# Side-chain replacements in a minibinder against THEM4

The target is the acyl-coenzyme A thioesterase THEM4 from Gemmatimonadaceae.

Target sequence: MTLTPPDTPPAPAAVDDGWRPLDAHPVGRTIAAFATRSFVANDPHGDRLRIRYEARAAAVPHATAAQPAELRAEVWFGPKAEGPPGHAHGGSVAAVLDEAMGLAVWLAHRAAVAAHIEVDFRNPVPLGLTGRVETTAGPADERKSSVSARLVGPDGTVYGEATGIFVLLGERHAGRFRGGGA

Starting binder sequence: MKLIDEVEVPKEDKKQIKRTTEMLEILLEMMGATDQIVVATPVKIDGKDYVRIQVWKDDNAER

The two are predicted to dock like this:
Amino acid sequence: MTLTPPDTPPAPAAVDDGWRPLDAHPVGRTIAAFATRSFVANDPHGDRLRIRYEARAAAVPHATAAQPAELRAEVWFGPKAEGPPGHAHGGSVAAVLDEAMGLAVWLAHRAAVAAHIEVDFRNPVPLGLTGRVETTAGPADERKSSVSARLVGPDGTVYGEATGIFVLLGERHAGRFRGGGA
Amino acid sequence: MKLIDEVEVPKEDKKQIKRTTEMLEILLEMMGATDQIVVATPVKIDGKDYVRIQVWKDDNAER
Repeated sequence: MTLTPPDTPPAPAAVDDGWRPLDAHPVGRTIAAFATRSFVANDPHGDRLRIRYEARAAAVPHATAAQPAELRAEVWFGPKAEGPPGHAHGGSVAAVLDEAMGLAVWLAHRAAVAAHIEVDFRNPVPLGLTGRVETTAGPADERKSSVSARLVGPDGTVYGEATGIFVLLGERHAGRFRGGGA
Repeated sequence: MKLIDEVEVPKEDKKQIKRTTEMLEILLEMMGATDQIVVATPVKIDGKDYVRIQVWKDDNAER
């Protein structure tokens, strides 16, 4: 573990597993641009949280809504994410899981906001951990999507698990979240 | 104009065309990206009909 952000990207995998940076995925550049403004990603000092999103599409030639992409993330918990001594604040873990679940819903082309999340904290997260967030799509209907996520360490330890219910934004509701201000 | 993003949706999936277009428009509105637009254009790929949904940015807005 390290209390400084990772400088060196991991070596490329010997076998292509289909995961690409989110901004290289169809519609992913727009989603990624939105995500960089969030509480989780907006860290100008670089000592709280460093998060990088990846997407994997189905193996068919063209992306469609019937074949949604998968979302995962790599996250480093820095010293400014501290809660209990030497460990990440549970709120930092919850925020990371919430954002990943939300982005997974947006990557399925569903404009939505969280209505409910539940988080189980399985193991304390040591500061300096670089973990992986794995998301799993759950049931969806015309008004909401469910999603789950797990924070997993490099040795397979599960640090946290979450479920979420995300409600779709209609055209009228989109104006409530307008940027720039009026 | 600069192309920011794109995706193809089968022409017959009108619900998904609407959902994808609306999702992109909501993202642009939430970001305050008044210099970007969503454009939908019919295209044919390998003999099958799609709608290509794109986000474009106005380069001239940076004057």

All structures and effects on binding described here are computational predictions, and none has been measured.

## Trial 1. V55Y

With V55Y, predicted binding suffers. The binder's Val55, in the third strand, only grazes the target's Thr30, whereas tyrosine packs against it. Meanwhile, the binder's Ile4 and Asp5 stop packing on the target's Arg29, and Asp5 loses its hydrogen bond to the Gly28 backbone. The larger ring may gain its contact by disturbing the first strand. The starting design remains the template, the best design so far, on which the next trial is built.

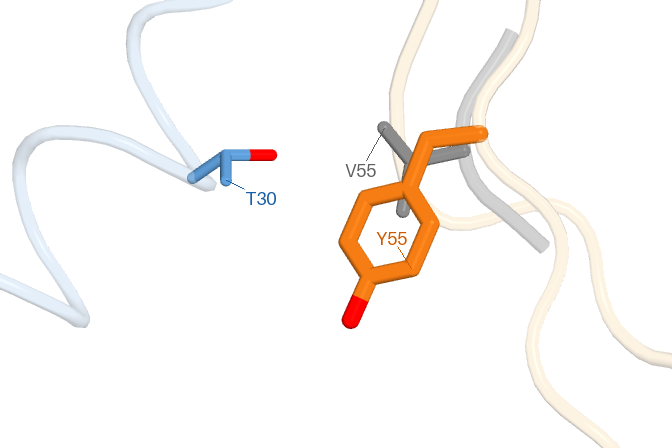
V55Y beside the target's Thr30, with the old side chain in gray, the new one in orange and target residues in blue. Here and below, any dashes link polar atoms that lie close in one sampled model; the text follows the consensus of the predictions, so the two can differ.

## Trial 2. D5L

Under D5L, modelled binding to the target is far worse. The binder's Asp5, in the first strand, hydrogen bonds to the target backbone from Val27 to Thr30 and to the Thr30 side chain, and packs on Val27 and Arg29. This is where a target helix begins, and a carboxylate is well suited to capping the exposed backbone amides at such a site. Leucine cannot accept these bonds and merely rests on the target's Pro26. The neighbouring Ile4 also lets go of Arg29, and the replacement is discarded.

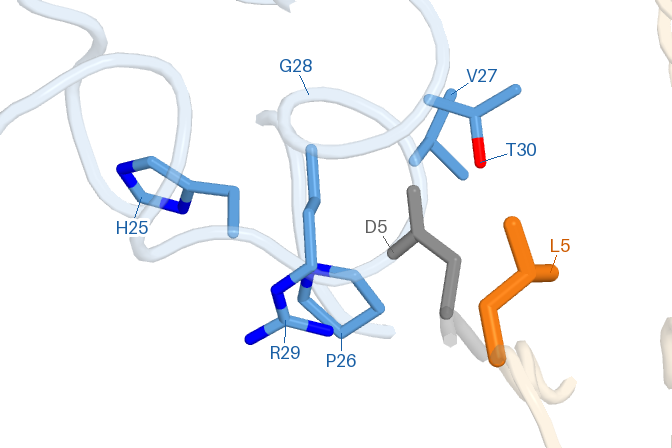
D5L beside the target segment from His25 to Thr30.

## Trial 3. D5V

The verdict on the D5V variant is a severely impaired binder, as predicted. Valine packs on the target's Pro26 and Val27 but makes none of the aspartate's hydrogen bonds, and the binder's Ile4 again loses Arg29. Since a smaller hydrophobic residue fares as poorly as leucine, the likely cause is the missing polar group rather than excess bulk. Asp5 is kept.

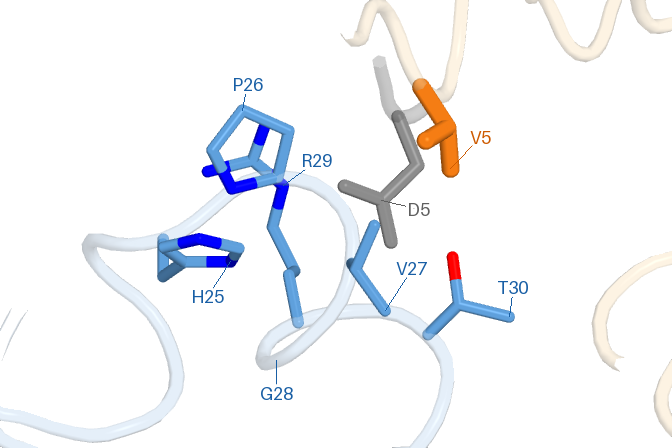
D5V with target residues His25 to Thr30.

## Trial 4. D5P and L28M

For D5P with L28M, the predicted outcome is a large loss of affinity. Proline touches the target's Pro26 and forfeits the capping bonds. At position 28 in the binder's helix, methionine skims the target's Thr30 just as leucine does. The replacements are not separated, but the earlier trials suggest that removing Asp5 is enough to explain the loss. Neither is retained.

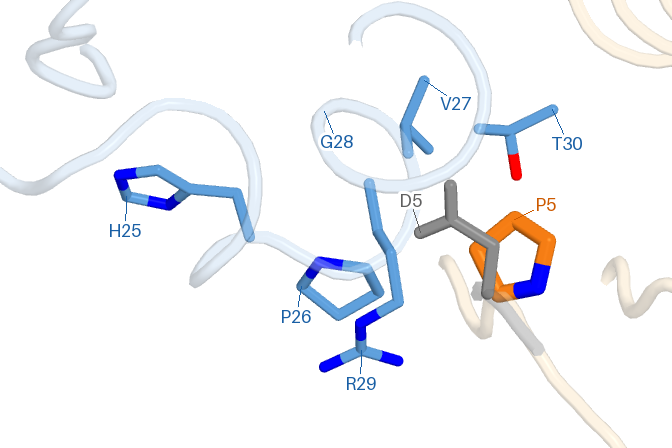
D5P next to the target stretch His25 to Thr30.

## Trial 5. M31I

Modelled here is M31I, which appears to leave binding unaffected. The binder's Met31, at the end of its helix, packs on the target's Ala33 and Phe34 and makes a backbone hydrogen bond with Arg37. Isoleucine keeps the packing and exchanges the bond for a packing contact with Arg37. Either hydrophobic shape seems adequate here, and the template keeps methionine.

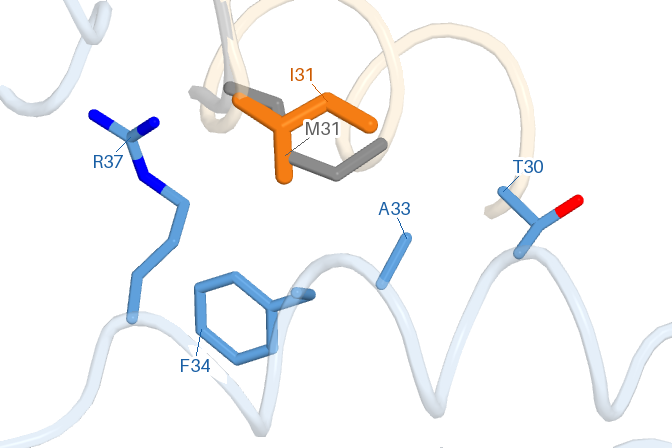
M31I among the target's Thr30, Ala33, Phe34 and Arg37.

## Trial 6. Q16Y

With Q16Y, predicted binding improves. The binder's Gln16, early in the helix, packs only on the target's Ala65. Tyrosine lies against Ala63, Thr64, Ala65 and His109, and hydrogen bonds to His109. A broad ring with a polar tip plausibly suits this meeting of two target loops, covering small side chains while offering the histidine a partner. The binder's Arg19 also gains hydrogen bonds to the backbone of the target's Ala108 and His109, and packs on Arg110. This variant becomes the template.

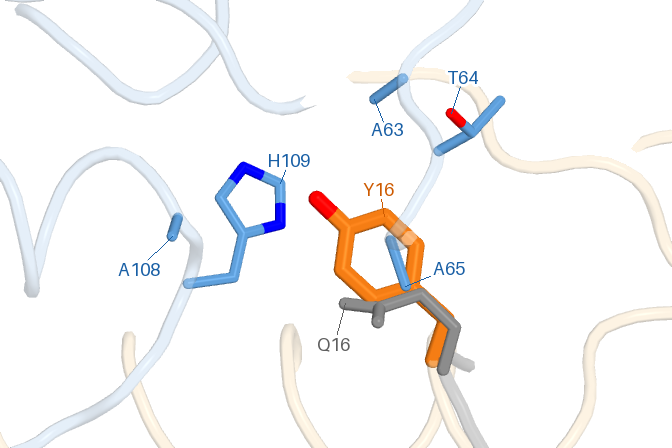
Q16Y with the target's Ala63, Thr64, Ala65, Ala108 and His109.

## Trial 7. M23Y

Under M23Y, binding is expected to be much worse. The binder's Met23, in the middle of the helix, packs on the target's Trp106, His109 and Ala111. Tyrosine adds Ile31 and Arg110 and hydrogen bonds to the Trp106 backbone, yet the binder's Leu24 loses the target's Thr30 and Ile4 loses Arg29. A rigid ring may fit this pocket only by shifting the binder, whereas flexible methionine can adapt to it. The template keeps Met23.

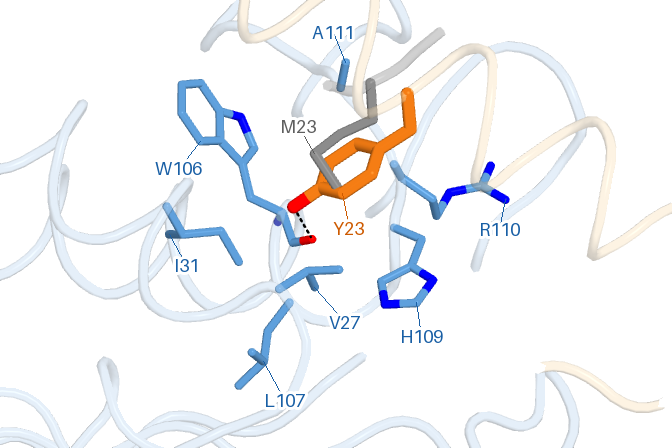
M23Y among target residues including Val27, Ile31, Trp106, His109, Arg110 and Ala111.

## Trial 8. Y16N and V55Q

The variant carrying Y16N and V55Q is predicted to be a greatly impaired binder. Asparagine at position 16 scarcely reaches the target's Ala65 and Ala66, giving up the ring's packing and its bond to His109. Glutamine at position 55 packs on and hydrogen bonds to the target's Thr30, which valine only grazes, but this does not compensate. Losing the tyrosine is a plausible cause, although the glutamine may contribute. Both replacements are dropped.

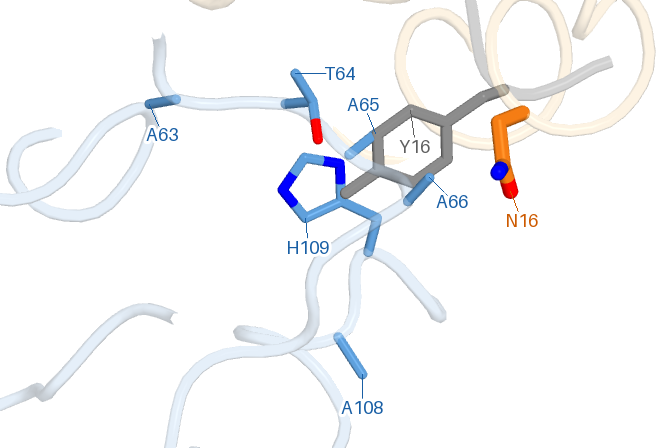
Y16N with the target's Ala63 to Ala66, Ala108 and His109.

## Trial 9. K18L and T20I

For K18L with T20I, the prediction is a steep fall in affinity. Both positions lie in the binder's helix, and neither lysine nor leucine at 18 makes a lasting contact with the target. The binder's Thr20 packs on and hydrogen bonds to the target's His109, whereas isoleucine can only pack. Arg19 also loses its bonds to the target's Ala108 and His109 backbone. The missing hydroxyl is the more obvious suspect, but the pairing prevents firm attribution. The template is unchanged.

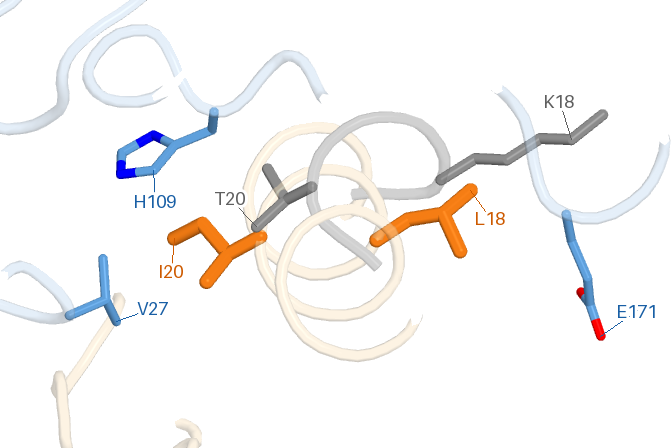
T20I and K18L, shown with the target's Val27, His109 and Glu171.

## Trial 10. P10I and Y50M

The model in this case carries P10I and Y50M, which appear to leave binding much as it is. Pro10, in the binder's first strand, brushes the target's His62 and Ala63, and isoleucine packs more closely on His62. In the third strand, methionine packs on His62 as Tyr50 does. This target loop seems to accept varied neighbours without rewarding extra packing, and neither replacement is adopted.

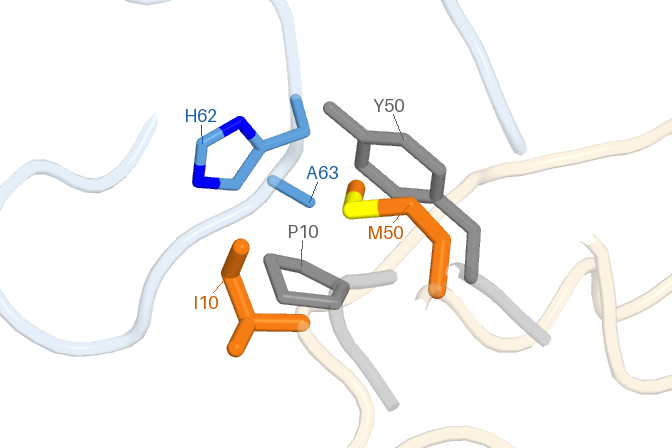
Y50M and P10I near the target's His62 and Ala63.

## Trial 11. R19E

With R19E, predicted binding is unaffected. The binder's Arg19 hydrogen bonds to the backbone of the target's Ala108 and His109 and packs on His109 and Arg110, at the price of lying near the positive charge of Arg110. Glutamate removes that repulsion but makes only glancing contact with His109 and Arg110. The effects may cancel, or the position may simply matter little. Arg19 stays.

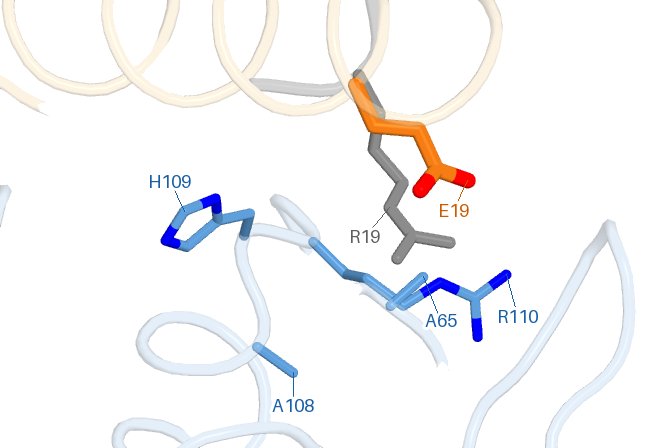
R19E with the target's Ala65, Ala108, His109 and Arg110.

## Trial 12. D5I and Y50S

Under D5I and Y50S, computed binding is far worse. The variant cannot be placed reliably on the target, so its contacts are unknown. In the template, Asp5 caps the target helix and Tyr50 packs on the target's His62. The result agrees with every earlier replacement of Asp5, though the smaller serine may share responsibility. Neither is carried forward.

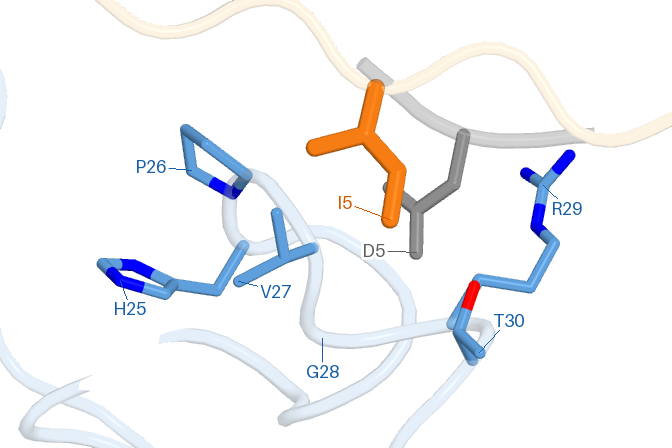
D5I, laid onto the template's pose, beside the target's His25 to Thr30.

## Trial 13. K2E and M30W

The predicted verdict on K2E with M30W is an improved binder. Lys2, in the binder's first strand, has no persistent target contact, while glutamate forms a salt bridge with the target's Arg29. Near the end of the binder's helix, Met30 packs on the target's Phe34 and Trp106, and tryptophan extends this packing to Leu169 and Phe177. The binder's Arg19 also trades its backbone bonds for a salt bridge with the target's Glu142.

Both replacements make chemical sense, one pairing opposite charges and the other setting a large ring in a mostly aromatic patch. Neither is tested alone, so the gain belongs to the pair, and both enter the template.

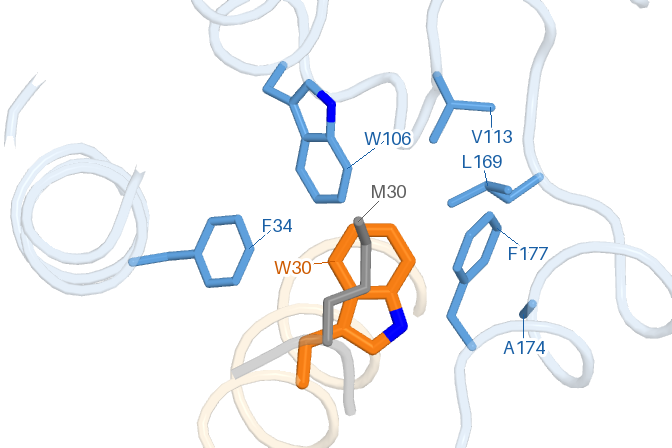
M30W among the target's Phe34, Trp106, Val113, Leu169, Ala174 and Phe177.

## Trial 14. V9I and D35N

For V9I with D35N, no change in affinity is predicted. Val9, in the binder's first strand, lightly touches the target's Ala63, and isoleucine adds only a faint contact with His109. Position 35 lies in a binder loop and does not engage the target as either aspartate or asparagine. These conservative replacements are not adopted.

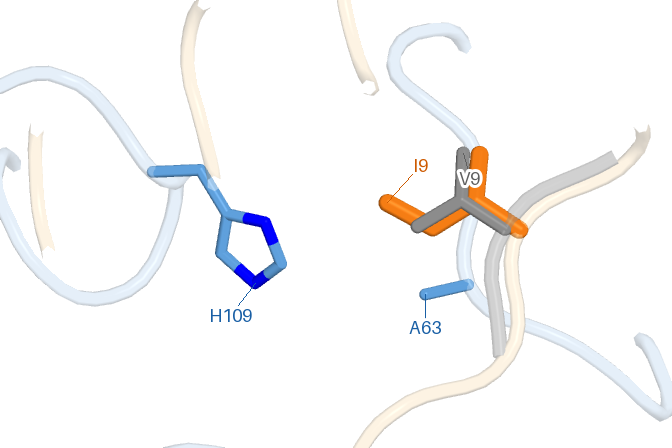
V9I near the target's Ala63 and His109.

## Trial 15. V9I and E22D

Modelling V9I together with E22D appears to leave binding unaltered. Isoleucine again only skims the target's Ala63, and position 22 in the binder's helix makes no stable contact with either acidic side chain. The binder's Arg19 loses its salt bridge to the target's Glu142 and packs on Arg110, which suggests that the bridge is dispensable. The template stands.

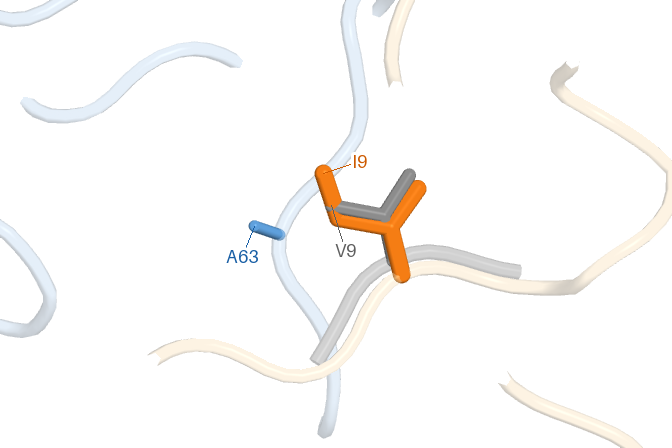
V9I beside the target's Ala63.

## Trial 16. E6L and V9R

With E6L and V9R, predicted binding suffers. At position 6 in the binder's first strand, leucine grazes the target's Pro26 and Val27 as glutamate does. Arginine at position 9 reaches further than valine, packing on the target's Thr64 and Ala65, though without an acidic partner. The contacts do not clearly explain the decline or assign it to either replacement, and both are set aside.

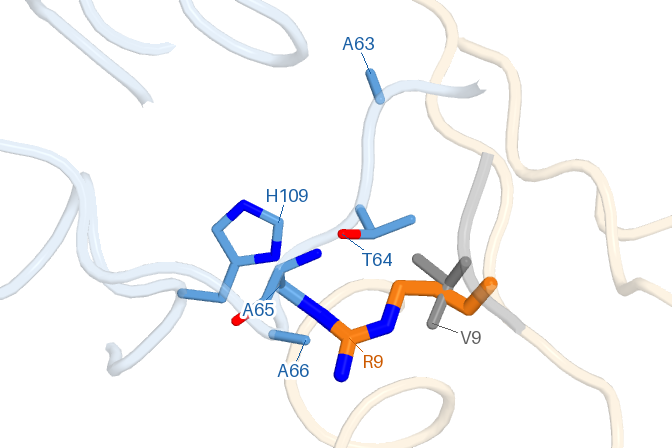
V9R with the target's Ala63 to Ala66 and His109.

## Trial 17. V7W and V9M

Under V7W and V9M, binding is predicted to be markedly worse. The binder's Val7 packs on the target's Pro26, Val27 and His109, but tryptophan keeps only Pro26 and Val27. Methionine at position 9 swaps a faint contact with Ala63 for one with His109. Along the same strand, the target's Arg29 loses its salt bridge with Glu2, its packing with Ile4 and its backbone bond with Asp5. The bulky ring may displace the strand, although its effect is not isolated. Both valines are kept.

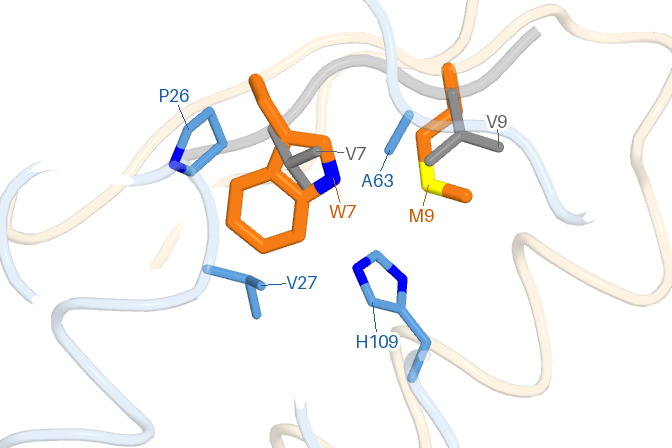
V7W and V9M with the target's Pro26, Val27, Ala63 and His109.

## Trial 18. R19N and D35N

The variant with R19N and D35N is computed to be an equivalent binder. Asparagine at position 19 gives up both the salt bridge with the target's Glu142 and the repulsion from Arg110, remaining only loosely against His109 and Arg110. Position 35 still makes no lasting contact, while the binder's Glu8 gains a hydrogen bond to the target's His62. As with R19E, the arginine seems replaceable. The template is retained.

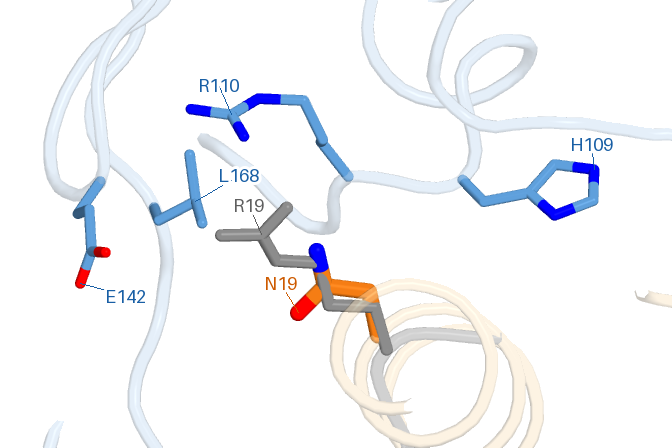
R19N with the target's His109, Arg110, Glu142 and Leu168.

## The resulting design

The best design is the template from trial 13, which carries K2E, Q16Y and M30W. It is predicted to bind better than the starting design, and its interface is modelled with confidence.

Final binder sequence: MELIDEVEVPKEDKKYIKRTTEMLEILLEWMGATDQIVVATPVKIDGKDYVRIQVWKDDNAER

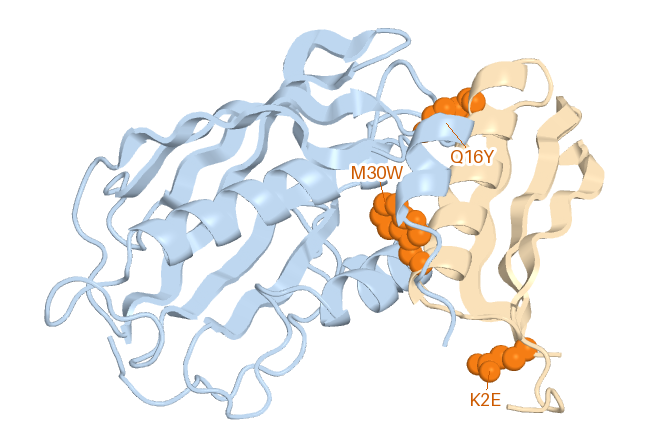
The final complex, with the target in pale blue, the binder in pale orange and the side chains that differ from the start as orange spheres.

## What this target wants from a binder

The predictions most consistently favor aspartate at binder position 5, capping the target backbone from Val27 to Thr30. Around it, the best design places Glu2 and Ile4 against the target's Arg29 and a compact Val7 against Pro26, Val27 and His109.

Along the binder's helix, they favor tyrosine at 16, spanning the target's Ala63 to Ala65 and His109, and probably a small hydrogen-bonding residue at 20. A flexible methionine at 23 joins Leu24, Ile26 and Leu27 in a hydrophobic face over the target's Val27, Ile31, Phe34 and Trp106. Tryptophan at 30 extends that face to Leu169 and Phe177, although its benefit is seen only together with Glu2. Positions 10, 19, 22, 31, 35 and 50 tolerate at least some replacement.

The predictions disfavor hydrophobic residues at 5, tyrosine at 23 or 55 and, less certainly, tryptophan at 7. Added contacts are a poor guide on their own, since a larger side chain can touch more of the target while loosening the first strand's hold on Arg29.